# Minibinder design against a putative head-tail joining protein

The target is a putative head-tail joining protein from Acidovorax radicis.

Target sequence: MQAGRISLKCLLQQPSGAVDELQQPIPDDWVTIAEPWCDPVSQSGIEAIRAGADTSVVRVSMGMRARAGVTAAMRLVGKYSGTVYQIEAVLPDNRDRSRMFLVCKVVS

Starting binder: SAEVARLLARVDRLIARAKQLRNNPFARQQLLVHLYALEDILQGAQNGDLPDDDFNEDIEELLEEFINELEEVIEKAEEEEEEEEEEEEHHH

Predicted starting complex, target first:
């Protein structure tokens, strides 16, 4: 473990692709394809609260080990809390090619 | 460890307190997002679900500092809401 790094276990999920009898996609039907360790890298929300800022959306940048095939159609879910992090962008870590960042919107 | 269990219990109490805040729903959501992330980390540590099988006193200190910070924000919000409720109860 590297000092100062705090990680949570997430479920990386994608839509199942399942359809109903009318060939319509079944909504909110997810399958877990991995359980990566995610490092939240932004805590700016607390400072915004202290400054009196009113932000309507909480965003978190999640660092994780680089993995092919991660897209914005996927989501992360906190393994124990069930918190849903909708992926908005997939970014490489230009300083460490073994890592990547996911820009996520928290869904309440 | 006993320290992880103590921190987790504290986070759970803060979650309950944050859920009672009504005046600023966006601030409440931000607080809860951070508290749920802490719950994930601490429950992981308690269940042996740790990266590289390492969870130490330095990490516990960092988590406690963050919990203290969130508690201060919650306490301030609770005081502001209590003050507003008292003013409403004492109509002219």
């Amino acid at each position: 473990m590297q000092a100062g790094r705090i990680s949570l276990k997430c479920l990386l999920q994608q839509p199942s692709g399942a359809v109903d009898e009318l060939q319509q996609p079944i909504p909110d039907d997810w399958v877990t394809i991995a359980e990566p360790w995610c490092d939240p890298v932004s805590q700016s929300g607390i400072e915004a609260i202290r400054a009196g800022a009113d932000t309507s959306v909480v965003r978190v940048s999640m660092g994780m080990r680089a993995r092919a095939g991660v897209t914005a159609a996927m989501r992360l879910v906190g393994k124990y809390s069930g918190t849903v992090y909708q992926i908005e962008a997939v970014l490489p870590d230009n300083r460490d090619r073994s890592r990547m960042f996911l820009v996520c919107k928290v869904v309440s | 460890s006993a320290e992880v269990a103590r921190l987790l219990a504290r986070v759970d109490r803060l979650i309950a307190r944050a859920k009672q805040l009504r005046n600023n729903p966006f601030a409440r959501q931000q607080l809860l997002v951070h508290l749920y992330a802490l719950e994930d980390i601490l429950q992981g540590a308690q269940n042996g679900d740790l990266p590289d099988d390492d969870f130490n006193e330095d990490i516990e200190e960092l988590l406690e500092e963050f919990i203290n910070e969130l508690e201060e924000v919650i306490e301030k919000a609770e005081e502001e809401e209590e003050e507003e409720e008292e003013e409403e109860e004492h109509h002219h």

All structures and binding outcomes here are computer predictions, not measurements.

## Side chains along helices 2 and 3

With Q to T at position 29 and D to W at position 54, the first candidate is predicted to bind far more loosely than the starting design, our initial template. Binder Q29 only grazes target V106 and S108, and binder D54 has no steady contact. The candidate has no reliable pose, so contacts cannot explain the drop.

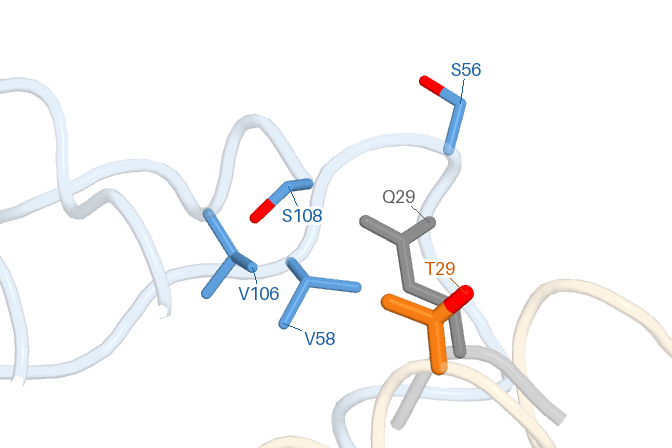
Q to T at position 29 near target V58, V106 and S108, with the old side chain gray, the new one orange and target residues blue. Only one of the repeated predictions is pictured each time, with dashes for its possible hydrogen bonds; the description keeps to bonds found in a majority of the models.

Carrying E to N at position 69, the binder is predicted to bind worse than the template. The asparagine keeps the packing on target I46 and adds a hydrogen bond to target R50. A negative charge near that arginine may be worth more than the new bond.

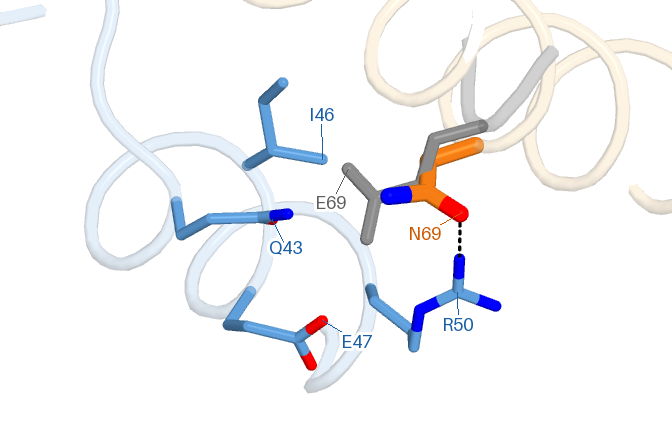
E to N at position 69, with target I46 and R50.

Should F to W at position 26 and N to D at position 47 be made, predicted recognition stays about the same. Where phenylalanine touches target T55 and S56, the larger ring reaches across target I49 and V58 and hydrogen bonds to the S56 backbone. Meanwhile, binder position 47 largely lets go of target Y80, so the effects may cancel.

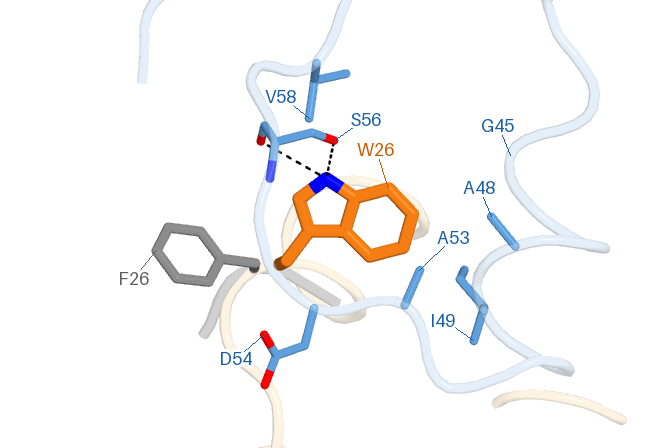
F to W at position 26, with target I49, S56 and V58.

Following E to R at position 39, modelled binding is weaker. Binder E39 only brushes target S81, and the candidate lacks a dependable pose. The added positive charge or bulk may be unwelcome here.

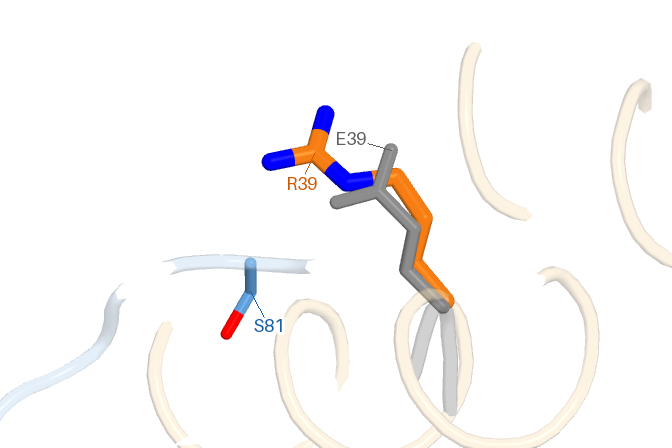
E to R at position 39, with target S81.

E to Q at position 39 and L to A at position 63 leave the binder about equally potent in the prediction. Glutamine brushes target S81 as glutamate does, suggesting that the negative charge is dispensable. Alanine scarcely reaches target I6, but binder F66 shifts from target I46 to I6, perhaps compensating.

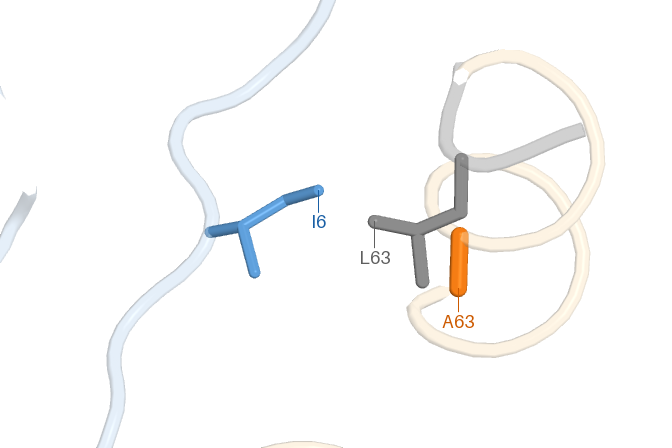
L to A at position 63, with target I6.

Predicted binding after L to W at position 63 and V to L at position 73 is reduced. Despite its size, tryptophan makes only glancing contact with target I6, where the original leucine packs. The new L73 touches target I46 as well as I49. Either larger side chain may fit awkwardly, and the starting design remains the template.

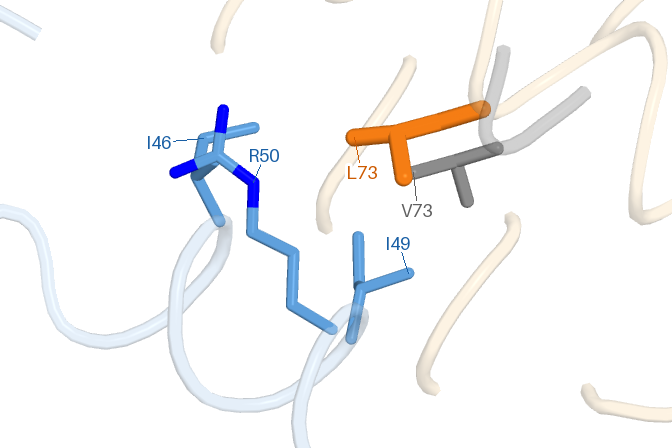
V to L at position 73, with target I46, I49 and R50.

## The binder's loop and the helices around it

With F to G at position 26 and D to E at position 49, the binder is predicted to bind more tightly. Glycine gives up most contact with target T55 and S56. Glutamate keeps the packing on target W37, the salt bridge to K79 and the hydrogen bond to Y80, while binder N47 gains its own bond to Y80. The longer acid may suit this network, though neither replacement is tested alone. Both enter the template.

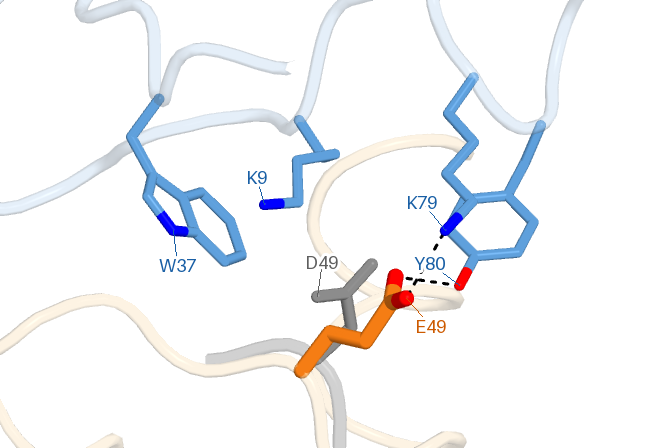
D to E at position 49, with target W37, K79 and Y80.

Carrying D to W at position 53, the candidate is expected to bind worse. Aspartate has no steady partner, whereas tryptophan packs on target I6. That contact may not repay the loss of an acid near target R5.

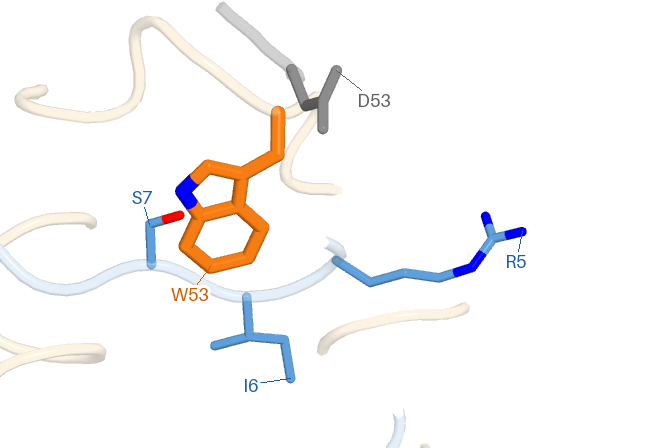
D to W at position 53, with target R5 and I6.

Should V to T at position 33 and E to I at position 72 be made, predicted recognition deteriorates. Valine packs on target V58 and V106, but the more polar threonine keeps only V58. Isoleucine cannot form glutamate's salt bridge to target R50. Either loss could account for the result.

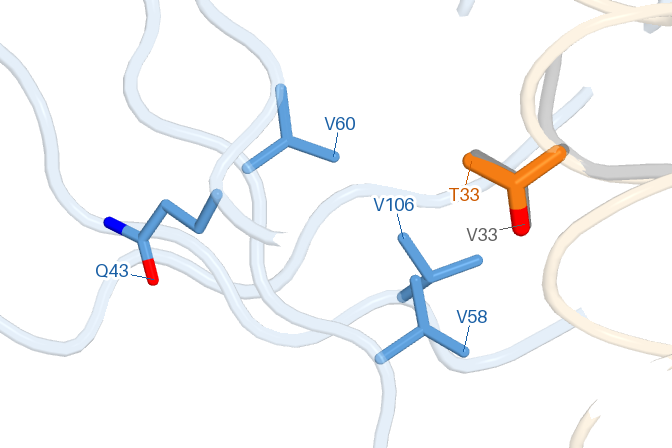
V to T at position 33, with target V58 and V106.

Following D to S at position 40 and I to L at position 41, modelled binding is far weaker, with no trustworthy pose. In the template, D40 hydrogen bonds to the backbone of target Y80 and S81 and to the S81 side chain, while I41 packs on target I6 and L8. Serine is probably too short to reproduce those bonds, although leucine's different branching may also matter.

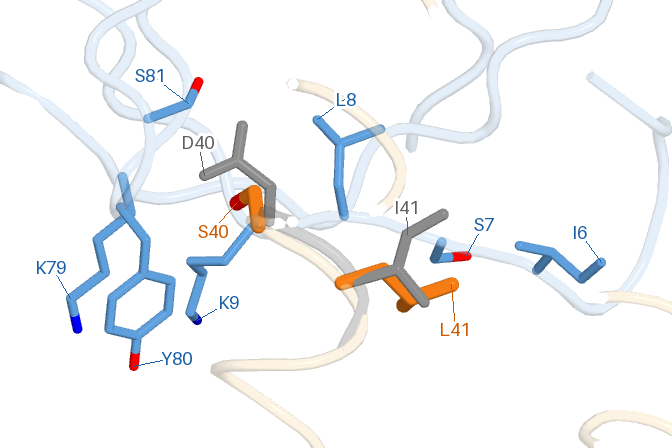
D to S at position 40 and I to L at position 41, laid onto the template's pose, with target I6, L8, Y80 and S81.

E to K at position 49 and D to E at position 52 render the binder far less potent in the prediction, and no convincing pose emerges. Binder E49 pairs with target K79, so lysine would presumably turn attraction into repulsion. Binder D52 pairs with target R65 in the template, and its replacement at least keeps the charge.

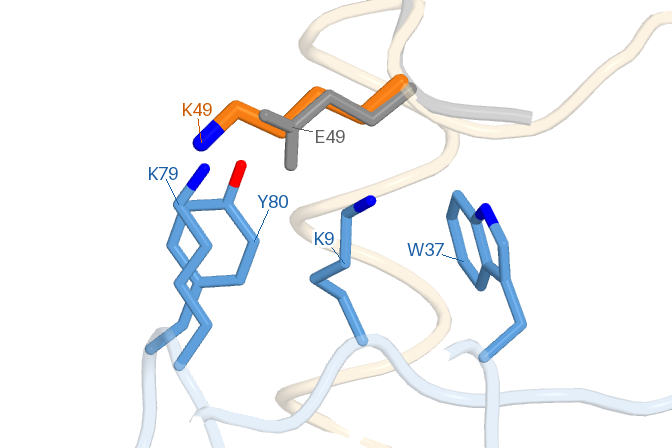
E to K at position 49, laid onto the template's pose, with target W37, K79 and Y80.

Predicted binding after E to F at position 49 and V to D at position 73 is greatly reduced, again without a reliable pose. Phenylalanine can supply neither the salt bridge to target K79 nor the hydrogen bond to Y80. Aspartate puts a charge where valine packs on target I49. Both are plausible causes.

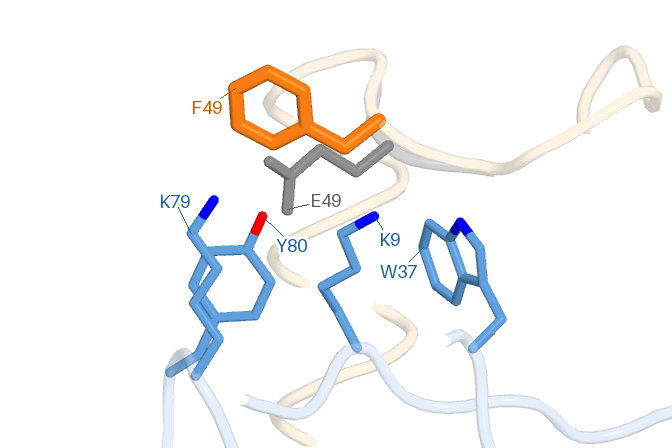
E to F at position 49, with target W37, K79 and Y80.

## The face of helix 2 and the adjoining loop

With Q to T at position 29, now on its own, the binder is predicted to bind more loosely. Glutamine skims target V58, V106 and S108, while threonine skims only S56. Such light contacts explain little, but threonine's branching close to the backbone may disfavor the helix.

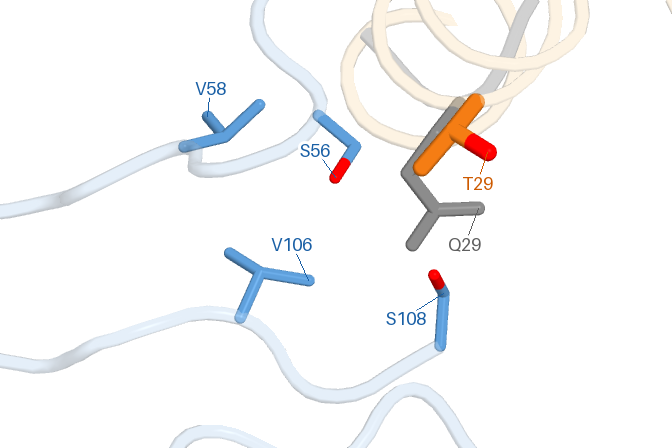
Q to T at position 29, with target S56, V58, V106 and S108.

Carrying A to I at position 37, the candidate is predicted to bind better. Alanine hardly reaches target Y85, whereas isoleucine packs on target P40 and V60. The larger nonpolar side chain appears to fill a hydrophobic space that alanine leaves open. This candidate becomes the template.

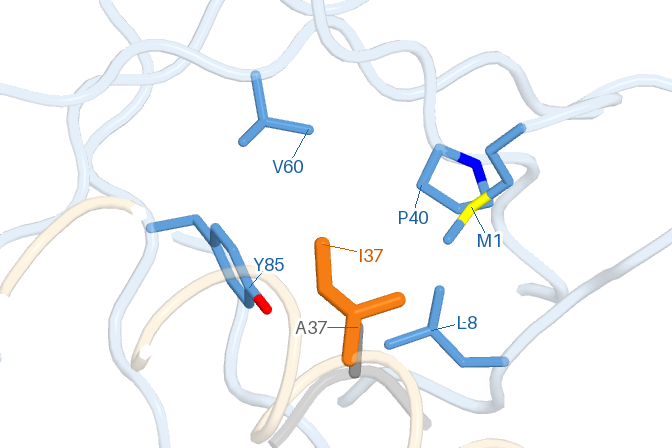
A to I at position 37, with target P40, V60 and Y85.

Should G to Y at position 44 and V to I at position 73 be made, predicted recognition deteriorates sharply. Glycine just grazes target Y80; tyrosine packs on target K9, W37, K79 and Y80 and hydrogen bonds to the K9 backbone. Yet binder I41 loses target L8, and binder N47 stops packing on Y80, suggesting that the ring wedges the surfaces apart. Isoleucine 73, which adds contact with target I46, may share the blame.

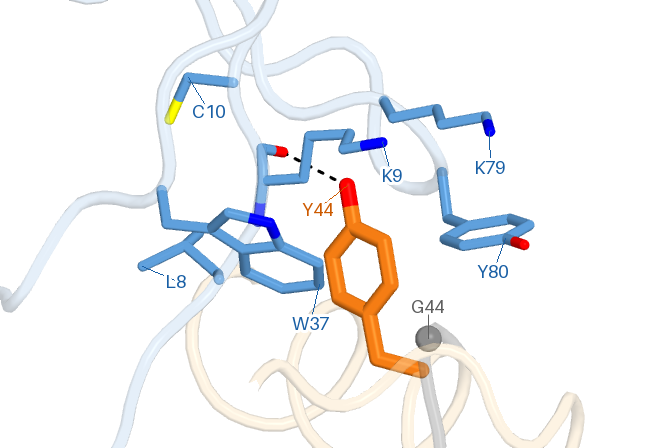
G to Y at position 44, with target K9, W37, K79 and Y80.

Following H to Q at position 34 and L to E at position 50, modelled binding is about as strong as before. Histidine has no steady contact here, and glutamine only brushes target G45. Both residues at position 50 merely graze target W37. These positions appear peripheral, and the template is unchanged.

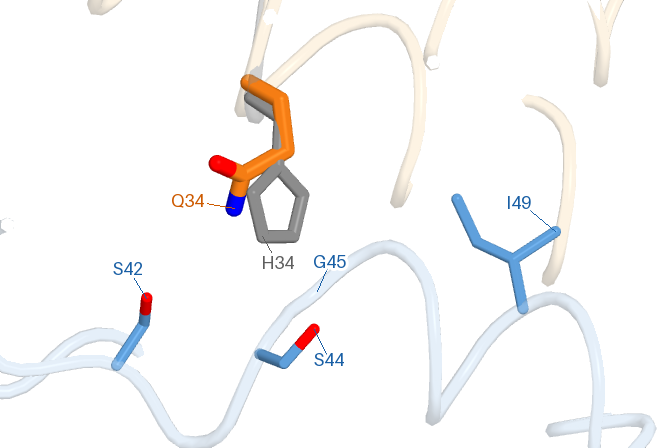
H to Q at position 34, with target G45 and I49.

G to A at position 44 and D to P at position 52 render the binder more potent in the prediction. Both new side chains pack on target W37, which neither predecessor does, and binder D53 now rests against target R5. Alanine may also steady the helix and proline the loop, but their contributions cannot be separated. Both are carried forward.

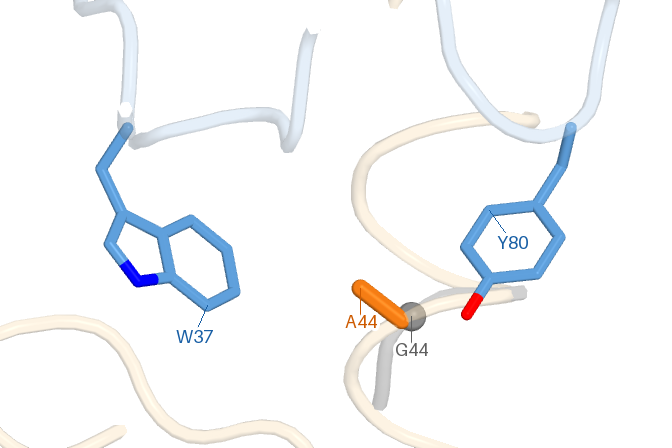
G to A at position 44, with target W37 and Y80.

Predicted binding after Q to L at position 29 is essentially unchanged. Like glutamine in this template, leucine packs on target V58, and it also reaches S108. The extra contact brings no clear benefit, so Q29 stays.

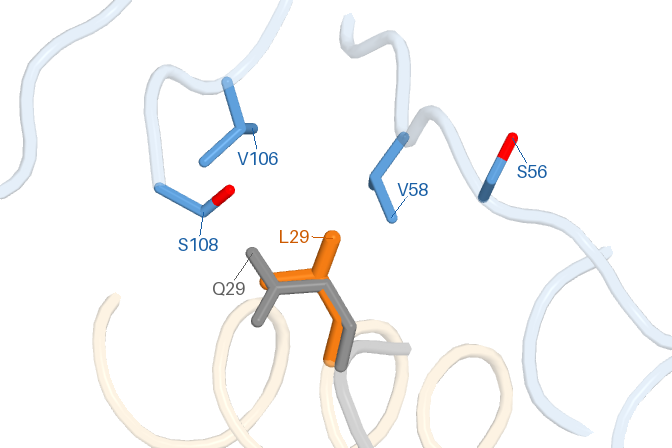
Q to L at position 29, with target V58 and S108.

## The complete interface

The best design combines F to G at position 26, A to I at position 37, G to A at position 44, D to E at position 49 and D to P at position 52. It is predicted to bind far better than the start, with a confidently modelled interface.

Final binder: SAEVARLLARVDRLIARAKQLRNNPGARQQLLVHLYILEDILQAAQNGELPPDDFNEDIEELLEEFINELEEVIEKAEEEEEEEEEEEEHHH

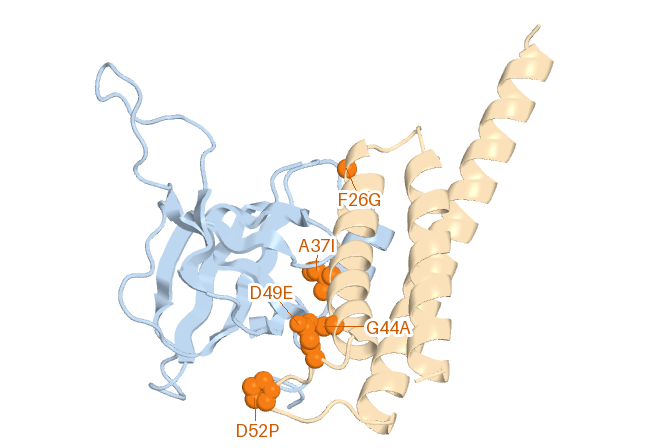
The whole final complex, with the target pale blue, the binder pale orange and side chains that differ from the start as orange spheres.

The predictions favor nonpolar side chains sized to their sites. Binder I37 on target P40 and V60 is the best isolated evidence, flanked by V33 on target V58 and V106 and I41 on target I6 and L8. Around target W37, they favor the pairing of a small A44 with P52. On helix 3, binder I59 and L63 meet target I6, while F66, L70 and V73 cover target I46 and I49.

The favored polar anchors are binder D40 at the backbone of target Y80 and S81, and an acid at position 49 facing target K79 and Y80. Acids at binder positions 69 and 72, near target R50, also look worth keeping.

The predictions discourage threonine at binder position 29, arginine at 39 and tryptophan at 53. With less certainty, since these come from paired replacements, they also discourage large rings at 44 and 63 and departures from valine at 73. Extra contacts seem to pay only when they preserve the existing packing and charge pairing.